The target was a hemerythrin-like domain-containing protein from Rhodospirillales, with this sequence: MAFIQWDKSFSVGTTALDADHRRLIEILNRIYDSWQIDPSKVELDQLFDELLDYTDGHFNREESKLAARDYADLAAHHAQHERLREMVMAFRARHLAGNKPDALTEDMAKFLKTWLMDHILVEDMKYKSLFTAQP

The starting binder had this sequence: SREEEDALFRLMTMIMEKMRQIDQAADAEIERLKAAAGGDSELLDRLEQEVNQARDQAMDALMDEFKRRLEEIEQQ

The predicted pose of the binder on its target:
């Protein structure tokens, strides 16, 4: 059973952002699956770095699309992204100083799963009508 | 250490749960105000701004607490 299964209830009304969300989910599932089989610090750290880099790019793409549509709550949406960035970066920097980070991959994956699902299903849904309304 | 990593995870989870609660409360209050405002868009805008200001202040306080507690965990 996948750690997260994407379905149409996750759709935010645009193929490009839905593809971003699916990709994030795929990377997170790979991290969780790899941890379940045989966690290796080097491989899991690389997958986690990929997840964080893709998340940052996704936030930039999402905010650009919302800005182009004059989304009224863009500033609040951006602030949510910045708070996640700050928490994740602070946690990762301190966790990387340790030599045995097995808890990093599982705990951070669970944290990001919870945040991502809440963000998509609640916060991102607020902008769905910008993309499903007729021009 | 493992104990420090567990403490960091619990802190991040607690902060995220509180942020979710603050957002849910603000969203619910804004929905209540929309129902009560009866189409008076200028009144609704002002009331939503007040709710959002309170939300931002609560979020800022949580991020300050996150940073403070993170420093405490590192100092043991």
């Amino acid at each position: 059973m996948a750690f997260i299964q994407w379905d149409k209830s996750f759709s935010v009304g645009t193929t490009a952002l839905d593809a971003d969300h699916r990709r994030l989910i795929e990377i997170l599932n790979r991290i969780y699956d790899s941890w379940q089989i045989d966690p290796s610090k080097v491989e899991l750290d690389q997958l986690f770095d990929e997840l964080l880099d893709y998340t940052d790019g996704h936030f930039n793409r999402e905010e650009s699309k919302l800005a182009a549509r004059d989304y009224a709550d863009l500033a609040a949406h951006h602030a949510q992204h910045e708070r996640l960035r700050e928490m994740v970066m602070a946690f990762r920097a301190r966790h990387l100083a340790g030599n045995k980070p097995d808890a990093l991959t599982e705990d951070m994956a669970k944290f990001l799963k919870t945040w991502l699902m809440d963000h998509i299903l609640v916060e991102d849904m607020k902008y769905k009508s910008l993309f499903t309304a007729q021009p | 250490s493992r104990e420090e990593e567990d403490a960091l995870f619990r802190l991040m989870t607690m902060i995220m749960e509180k942020m979710r609660q603050i957002d849910q409360a603000a969203d619910a209050e804004i929905e209540r105000l929309k129902a009560a405002a009866g189409g008076d868009s200028e009144l609704l805008d002002r009331l939503e701004q007040e709710v959002n200001q309170a939300r931002d202040q609560a979020m800022d306080a949580l991020m300050d607490e996150f940073k403070r507690r993170l420093e405490e965990i590192e100092q043991q």

The site was a largely helical face of the target, where Met87, Phe91, Met108, Phe111 and Trp115 formed a hydrophobic patch bordered by charged residues, including Arg83, Glu86, Arg94, Asp107, Glu123 and Lys126. The binder laid its first helix across the patch and its second along the side bearing Arg83 and Arg94. Every complex here was a computer model, and every binding outcome a prediction rather than a measurement. Each step was made on the incumbent, the best design up to that point, and compared with it.

## Step 1: Position 9

Phe9Met was predicted to be strongly beneficial and became the incumbent. The phenylalanine on the binder's first helix had packed only against target Asp107. Methionine kept that contact and also reached target Phe91, Leu104, Met108 and Phe111, suggesting that a flexible chain fitted this hydrophobic surface better than a rigid ring. Binder Arg20 also gained a salt bridge to target Asp118.

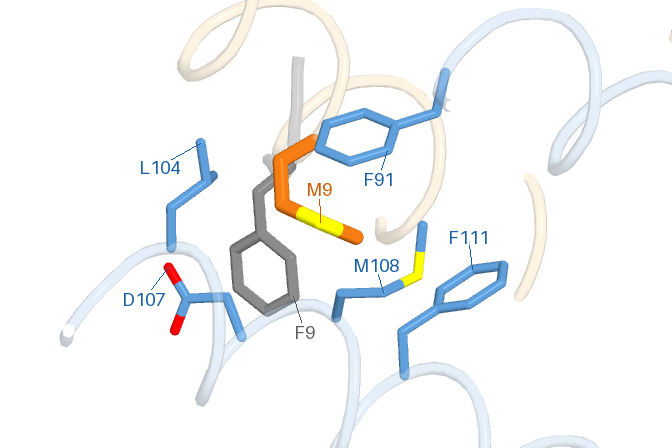
Phe9Met beside target Phe91, Leu104, Asp107, Met108 and Phe111, with the old side chain gray, the new one orange and target residues blue. The close-ups each come from a single predicted structure, whose polar contacts are dashed; the text goes by what most predictions agree on, which may be fewer bonds.

## Step 2: Positions 13 and 15

Thr13Leu + Ile15Val came out far behind in the prediction. On the first helix, Thr13 had only grazed target Phe111, while Ile15 rested on target Met87. The variant could not be placed reliably, so there were no new contacts to interpret, and either mutation could have been responsible.

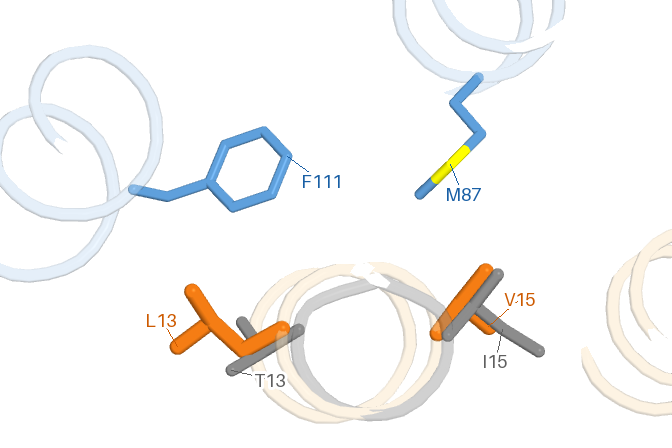
Thr13Leu + Ile15Val, with target Met87 and Phe111.

## Step 3: Positions 19 and 59

Met19Gln + Met59Leu was favored by the calculation, and both mutations were carried forward. The methionines, one on each binder helix, had packed against target Arg83. Both replacements kept that packing, and Gln19 added a hydrogen bond to the arginine. An amide is a natural partner for a guanidinium group, which may explain the gain, although neither mutation was tried alone.

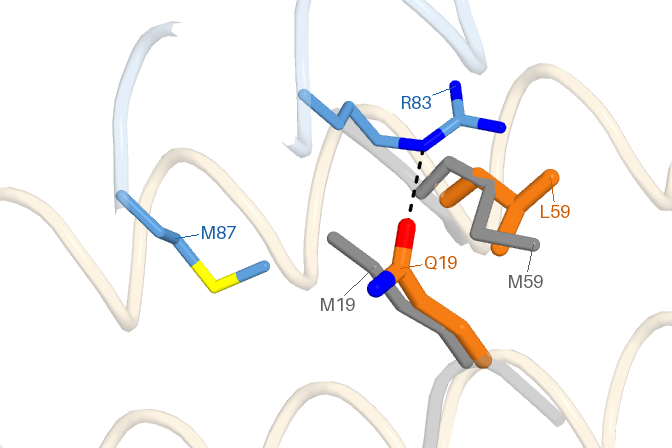
Met19Gln + Met59Leu, with target Arg83 and Met87.

## Step 4: Positions 8 and 16

Leu8Ala + Met16Leu underperformed in silico and was dropped. On the first helix, Ala8 still touched target Phe91, and Leu16 met target Phe111, Thr114 and Trp115 just as methionine had. With the partners unchanged, the contacts offered no clear explanation, though alanine would be expected to cover less of an aromatic ring than leucine.

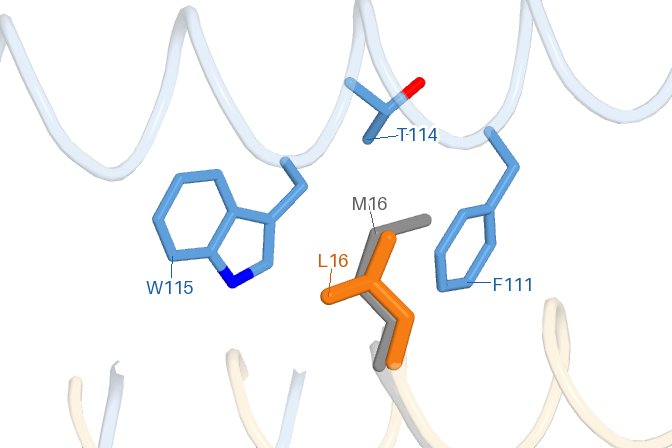
Met16Leu, with target Phe111, Thr114 and Trp115.

## Step 5: Position 66

Phe66Tyr was predicted to be strongly deleterious. Phe66, on the second helix, had leaned on target Met87, and adding just a hydroxyl left the binder without a dependable pose. The snug, nonpolar setting may have offered that group neither room nor a hydrogen-bonding partner.

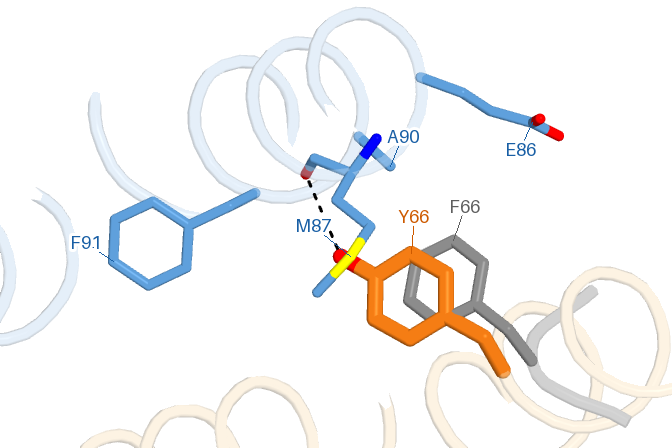
Phe66Tyr, with target Glu86, Met87, Ala90 and Phe91.

## Step 6: Position 2

Arg2Gly was neutral in the prediction, so the incumbent stayed. Arg2, at the start of the first helix, had formed a salt bridge with Asp102 in a target loop, whereas glycine made no lasting contact. This peripheral ion pair apparently contributed little, perhaps because water competes well for exposed charges.

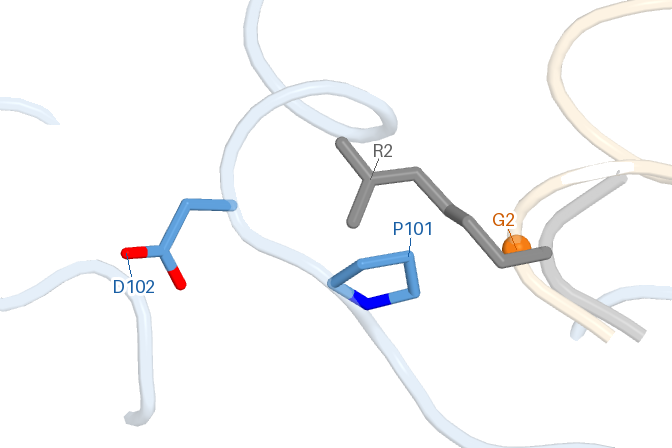
Arg2Gly, with target Pro101 and Asp102.

## Step 7: Positions 59 and 66

Leu59Trp + Phe66Trp was heavily disfavored by the calculation, and the binder adopted a different pose. Position 59 left target Arg83 for Met87, Ala90, Phe91 and Arg94, while position 66 moved from target Met87 to Phe111 and Thr114. Two bulky indoles on the second helix probably did not fit the original arrangement, and their new contacts did not compensate.

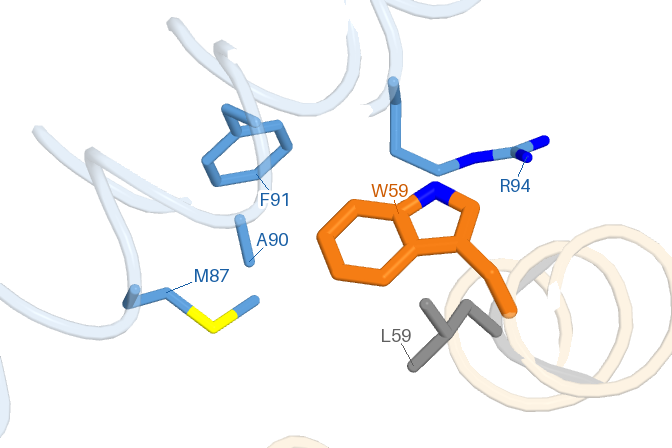
Leu59Trp, with target Met87, Ala90, Phe91 and Arg94 and the old binder overlaid on the variant's pose.

## Step 8: Positions 63 and 70

Met63Leu + Leu70Lys underperformed badly in silico. On the second helix, Met63 had lain against target Arg83 and Glu86, and Leu70 against target Arg94. No convincing pose emerged for the variant. A lysine facing an arginine could have been repulsive, but its effect could not be separated from that of the shorter, branched side chain at 63.

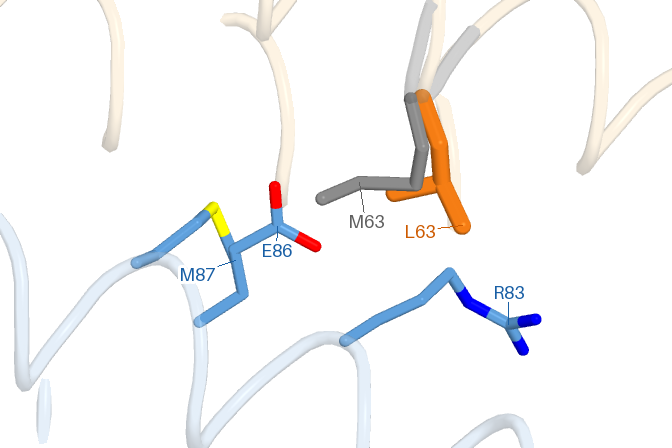
Met63Leu overlaid on the earlier design's pose, with target Arg83, Glu86 and Met87.

## Step 9: Positions 5 and 74

Glu5Tyr + Glu74Ala finished well behind the incumbent in the prediction. Binder Glu5 had packed on target Phe91, but tyrosine merely brushed target His95, Asn99 and Pro101. Near the end of the second helix, alanine gave up the packing and salt bridge that Glu74 had made with target Arg94. Binder Glu4 paired with that arginine instead, without rescuing the design.

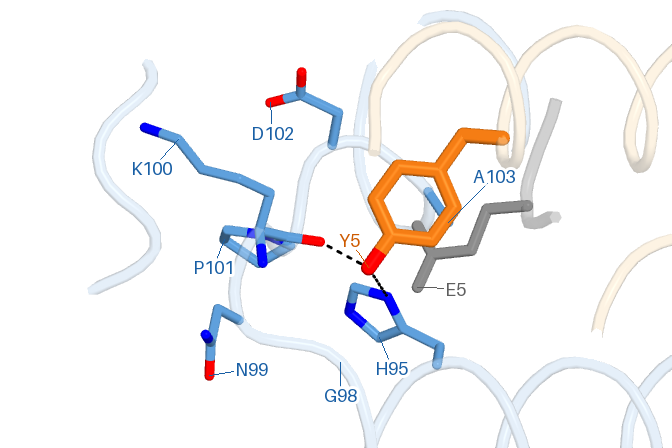
Glu5Tyr, with target His95, Asn99, Pro101 and neighboring residues.

## Step 10: Positions 2 and 12

Arg2Lys + Met12Leu was predicted to be highly deleterious and yielded no trustworthy pose. Binder Arg2 had paired with target Asp102, while Met12 sat centrally among target Met87, Val88, Phe91 and Phe111. Because position 2 had tolerated even glycine, suspicion fell on Met12Leu. Leucine may have lacked the reach and flexibility this pocket needed.

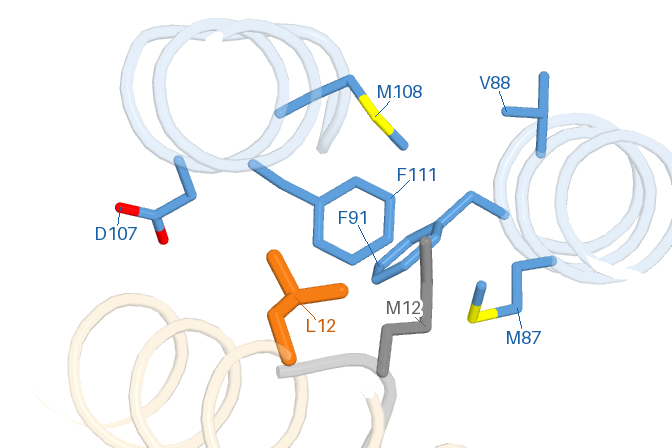
Met12Leu, with target Met87, Val88, Phe91 and Phe111 among the residues drawn.

## Step 11: Positions 12 and 63

Met12Phe + Met63Asp was strongly disfavored by the calculation, and the pose shifted. Phe12 kept target Met87 and Phe111 but traded Val88 and Phe91 for Arg83, Leu84 and Trp115. Asp63 replaced methionine's packing with a salt bridge to target Arg83. Meanwhile, binder Ile15 lost target Met87, and binder Met16 lost target Phe111 and Thr114. The new contacts seem to have come at the expense of the established hydrophobic fit.

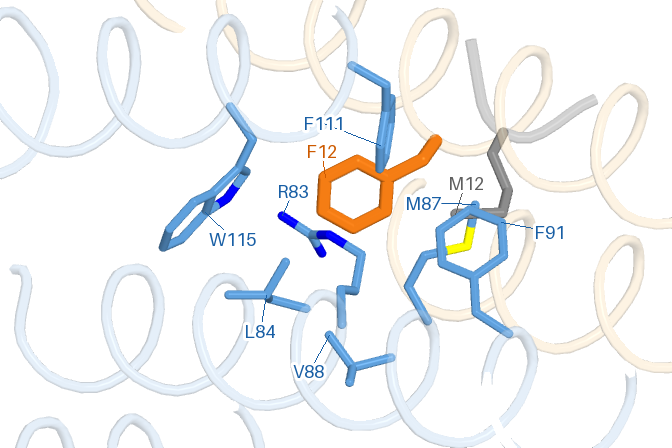
Met12Phe, with target Arg83, Leu84, Met87, Val88, Phe91, Phe111 and Trp115.

## Step 12: Position 16

Met16Leu came out about level with the incumbent in the prediction and was not adopted at this step. Leucine again covered target Phe111, Thr114 and Trp115, so either hydrophobic side chain seemed adequate. This result pointed to Leu8Ala as the likely liability in step 4.

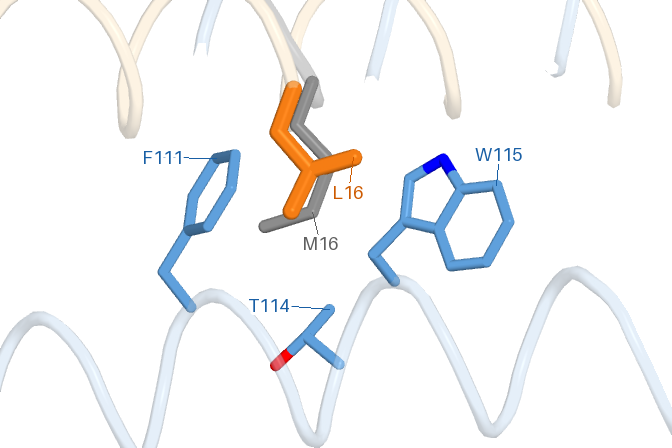
Met16Leu beside target Phe111, Thr114 and Trp115.

## Step 13: Positions 9 and 55

Met9Glu + Arg55Tyr fell far behind in the prediction, with no reliable placement of the binder. Arg55, on the second helix, had scarcely reached target Ala76, whereas Met9 had nestled among target Phe91, Asp107, Met108 and Phe111. A carboxylate in that mostly nonpolar setting, beside an aspartate, was the more plausible cause, though it was not isolated.

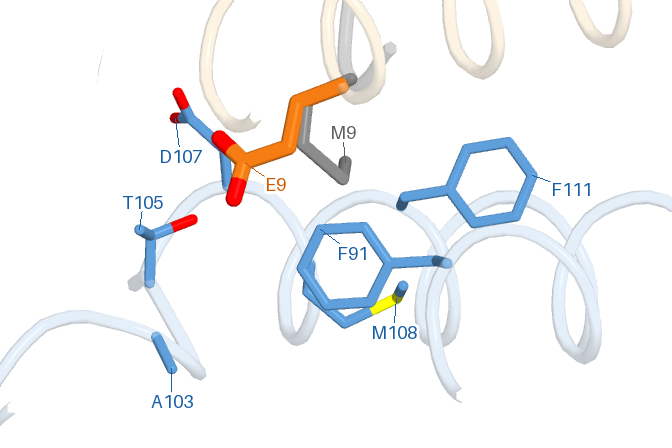
Met9Glu overlaid on the earlier design's pose, with target Phe91, Asp107, Met108 and Phe111.

## Step 14: Positions 12 and 67

Met12Lys + Lys67Asn underperformed by a wide margin in silico, and its pose remained uncertain. Lys12 put a charge where methionine had filled the target's hydrophobic pocket, and Asn67 removed the second helix's salt bridge to target Glu86. Burying a charge is usually costly, but both changes could have contributed.

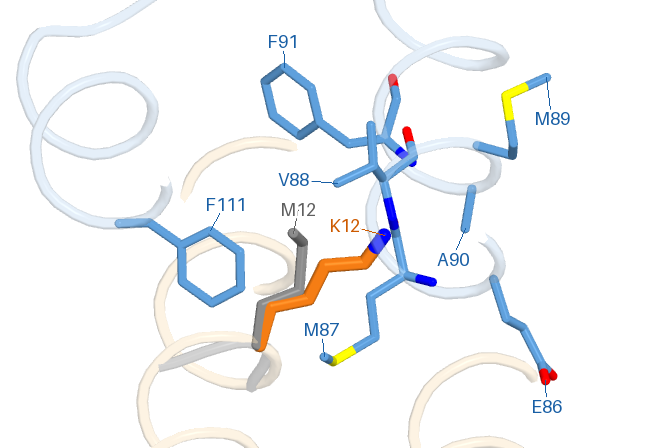
Met12Lys overlaid on the earlier design's pose, with target Met87, Val88, Phe91 and Phe111.

## Step 15: Positions 16 and 23

Met16Leu + Asp23Met was predicted to be beneficial, and the pair entered the incumbent. Leu16 retained target Phe111, Thr114 and Trp115. Farther along the first helix, Asp23 had sat near the like charge of target Glu123, whereas methionine packed against both Glu123 and Gln80. Binder Arg55 also gained a salt bridge to target Asp73. Since Met16Leu alone had been neutral, the gain probably came from Asp23Met exchanging repulsion for packing.

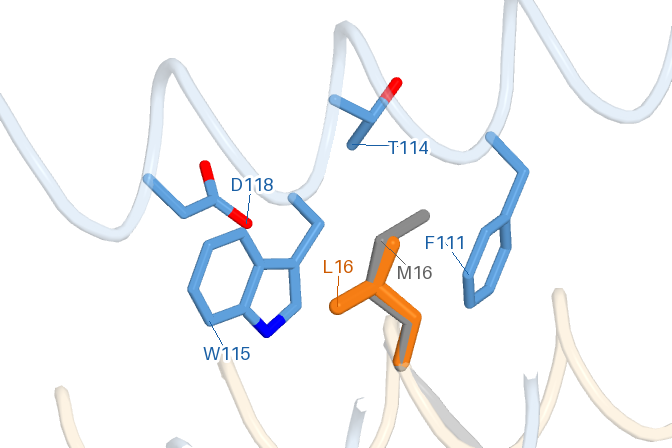
Met16Leu, with target Phe111, Thr114, Trp115 and Asp118.

## Step 16: Position 74

Glu74Leu was disfavored by the calculation. Leucine still packed against target Arg94 but could not form glutamate's salt bridge, and binder Met23 lost its contact with target Gln80. Charge pairing therefore seemed to matter at this end of the second helix, consistent with the alanine variant in step 9.

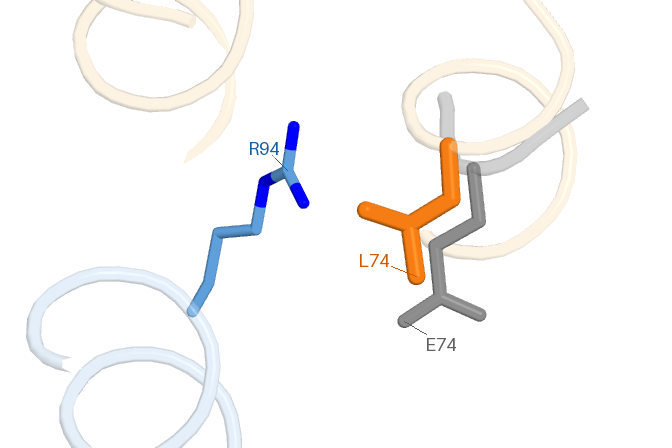
Glu74Leu, with target Arg94.

## Step 17: Positions 55 and 59

Arg55Glu + Leu59Asp came out behind in the prediction. Glu55 gave up the salt bridge to target Asp73 and sat near the like charge of target Glu123. Asp59 kept packing on target Arg83 and added a salt bridge to it, as did binder Asp60, but binder Gln19 lost its hydrogen bond there. The new ion pairs apparently did not offset these costs.

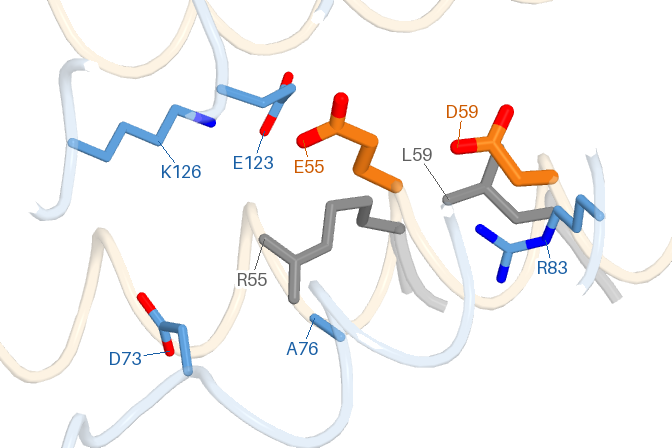
Arg55Glu + Leu59Asp, with target Asp73, Ala76, Arg83, Glu123 and Lys126.

## Step 18: Positions 2 and 5

Arg2Lys + Glu5Ser was predicted to be neutral, leaving the incumbent in place. Lys2 held neither of arginine's contacts, with target Asp102 and Leu104. Ser5 only skimmed target Phe91, His95 and Leu104, where glutamate had packed on the latter two. Contacts at the binder's N-terminal tip again looked dispensable, strengthening the case against Met12Leu in step 10.

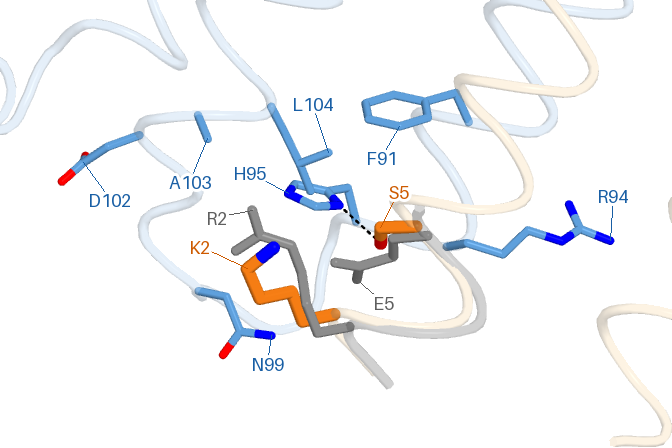
Arg2Lys + Glu5Ser, with target Phe91, His95, Asp102 and Leu104 among the residues drawn.

## Step 19: Positions 23 and 74

Met23Leu + Glu74His was predicted to be strongly deleterious and gave no credible pose. Binder Met23 had spanned target Gln80 and Glu123, which the shorter leucine might not manage. Histidine could not supply the negative charge that binder Glu74 had offered target Arg94. Their separate contributions remained unresolved.

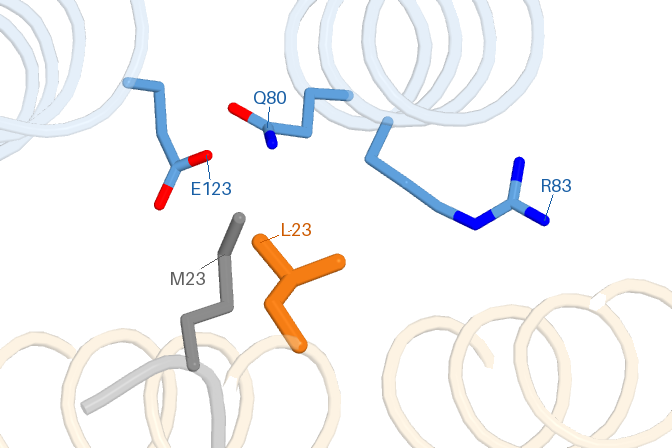
Met23Leu, with target Gln80, Arg83 and Glu123.

## The resulting design

The best design overall was the incumbent from step 15, carrying Phe9Met + Met16Leu + Met19Gln + Asp23Met + Met59Leu. It far outperformed the starting binder in silico, and its interface was modeled with confidence.

Its sequence was: SREEEDALMRLMTMILEKQRQIMQAADAEIERLKAAAGGDSELLDRLEQEVNQARDQALDALMDEFKRRLEEIEQQ

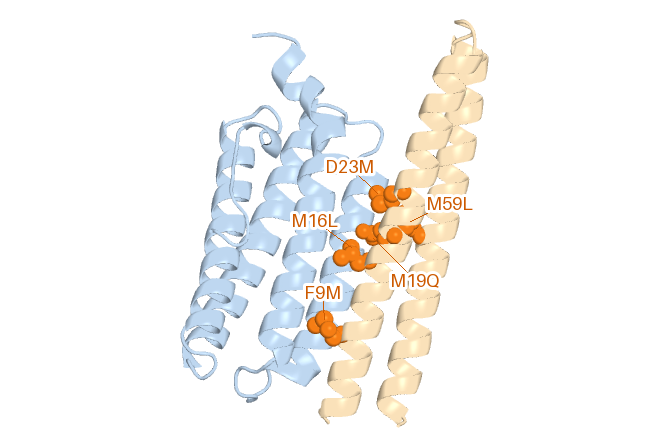
The whole final complex, with the target pale blue, the binder pale orange and side chains that differ from the start as orange spheres.

## What this target wanted

The predictions favored flexible hydrophobic side chains on the first helix, above all methionine at binder positions 9 and 12, covering target Met87, Phe91, Met108 and Phe111. Every replacement of Met12 fared much worse, although each came with a second mutation. Position 16 accepted leucine or methionine, while position 8 seemed to need more bulk than alanine. On the second helix, the calculations preferred phenylalanine at 66, against target Met87.

Around that core, they favored glutamine at binder position 19 together with leucine at 59 against target Arg83, methionine at 23 beside target Gln80 and Glu123, and glutamate at 74 opposite target Arg94. Binder Arg20, Arg55 and Lys67 paired with target Asp118, Asp73 and Glu86, though their individual worth was untested. Positions 2 and 5 tolerated smaller residues.

The predictions argued against charges in the hydrophobic patch, a hydroxyl or extra bulk at position 66, and acidic residues facing target Glu123. Added salt bridges to target Arg83 did not rescue designs that gave up packing or other polar contacts.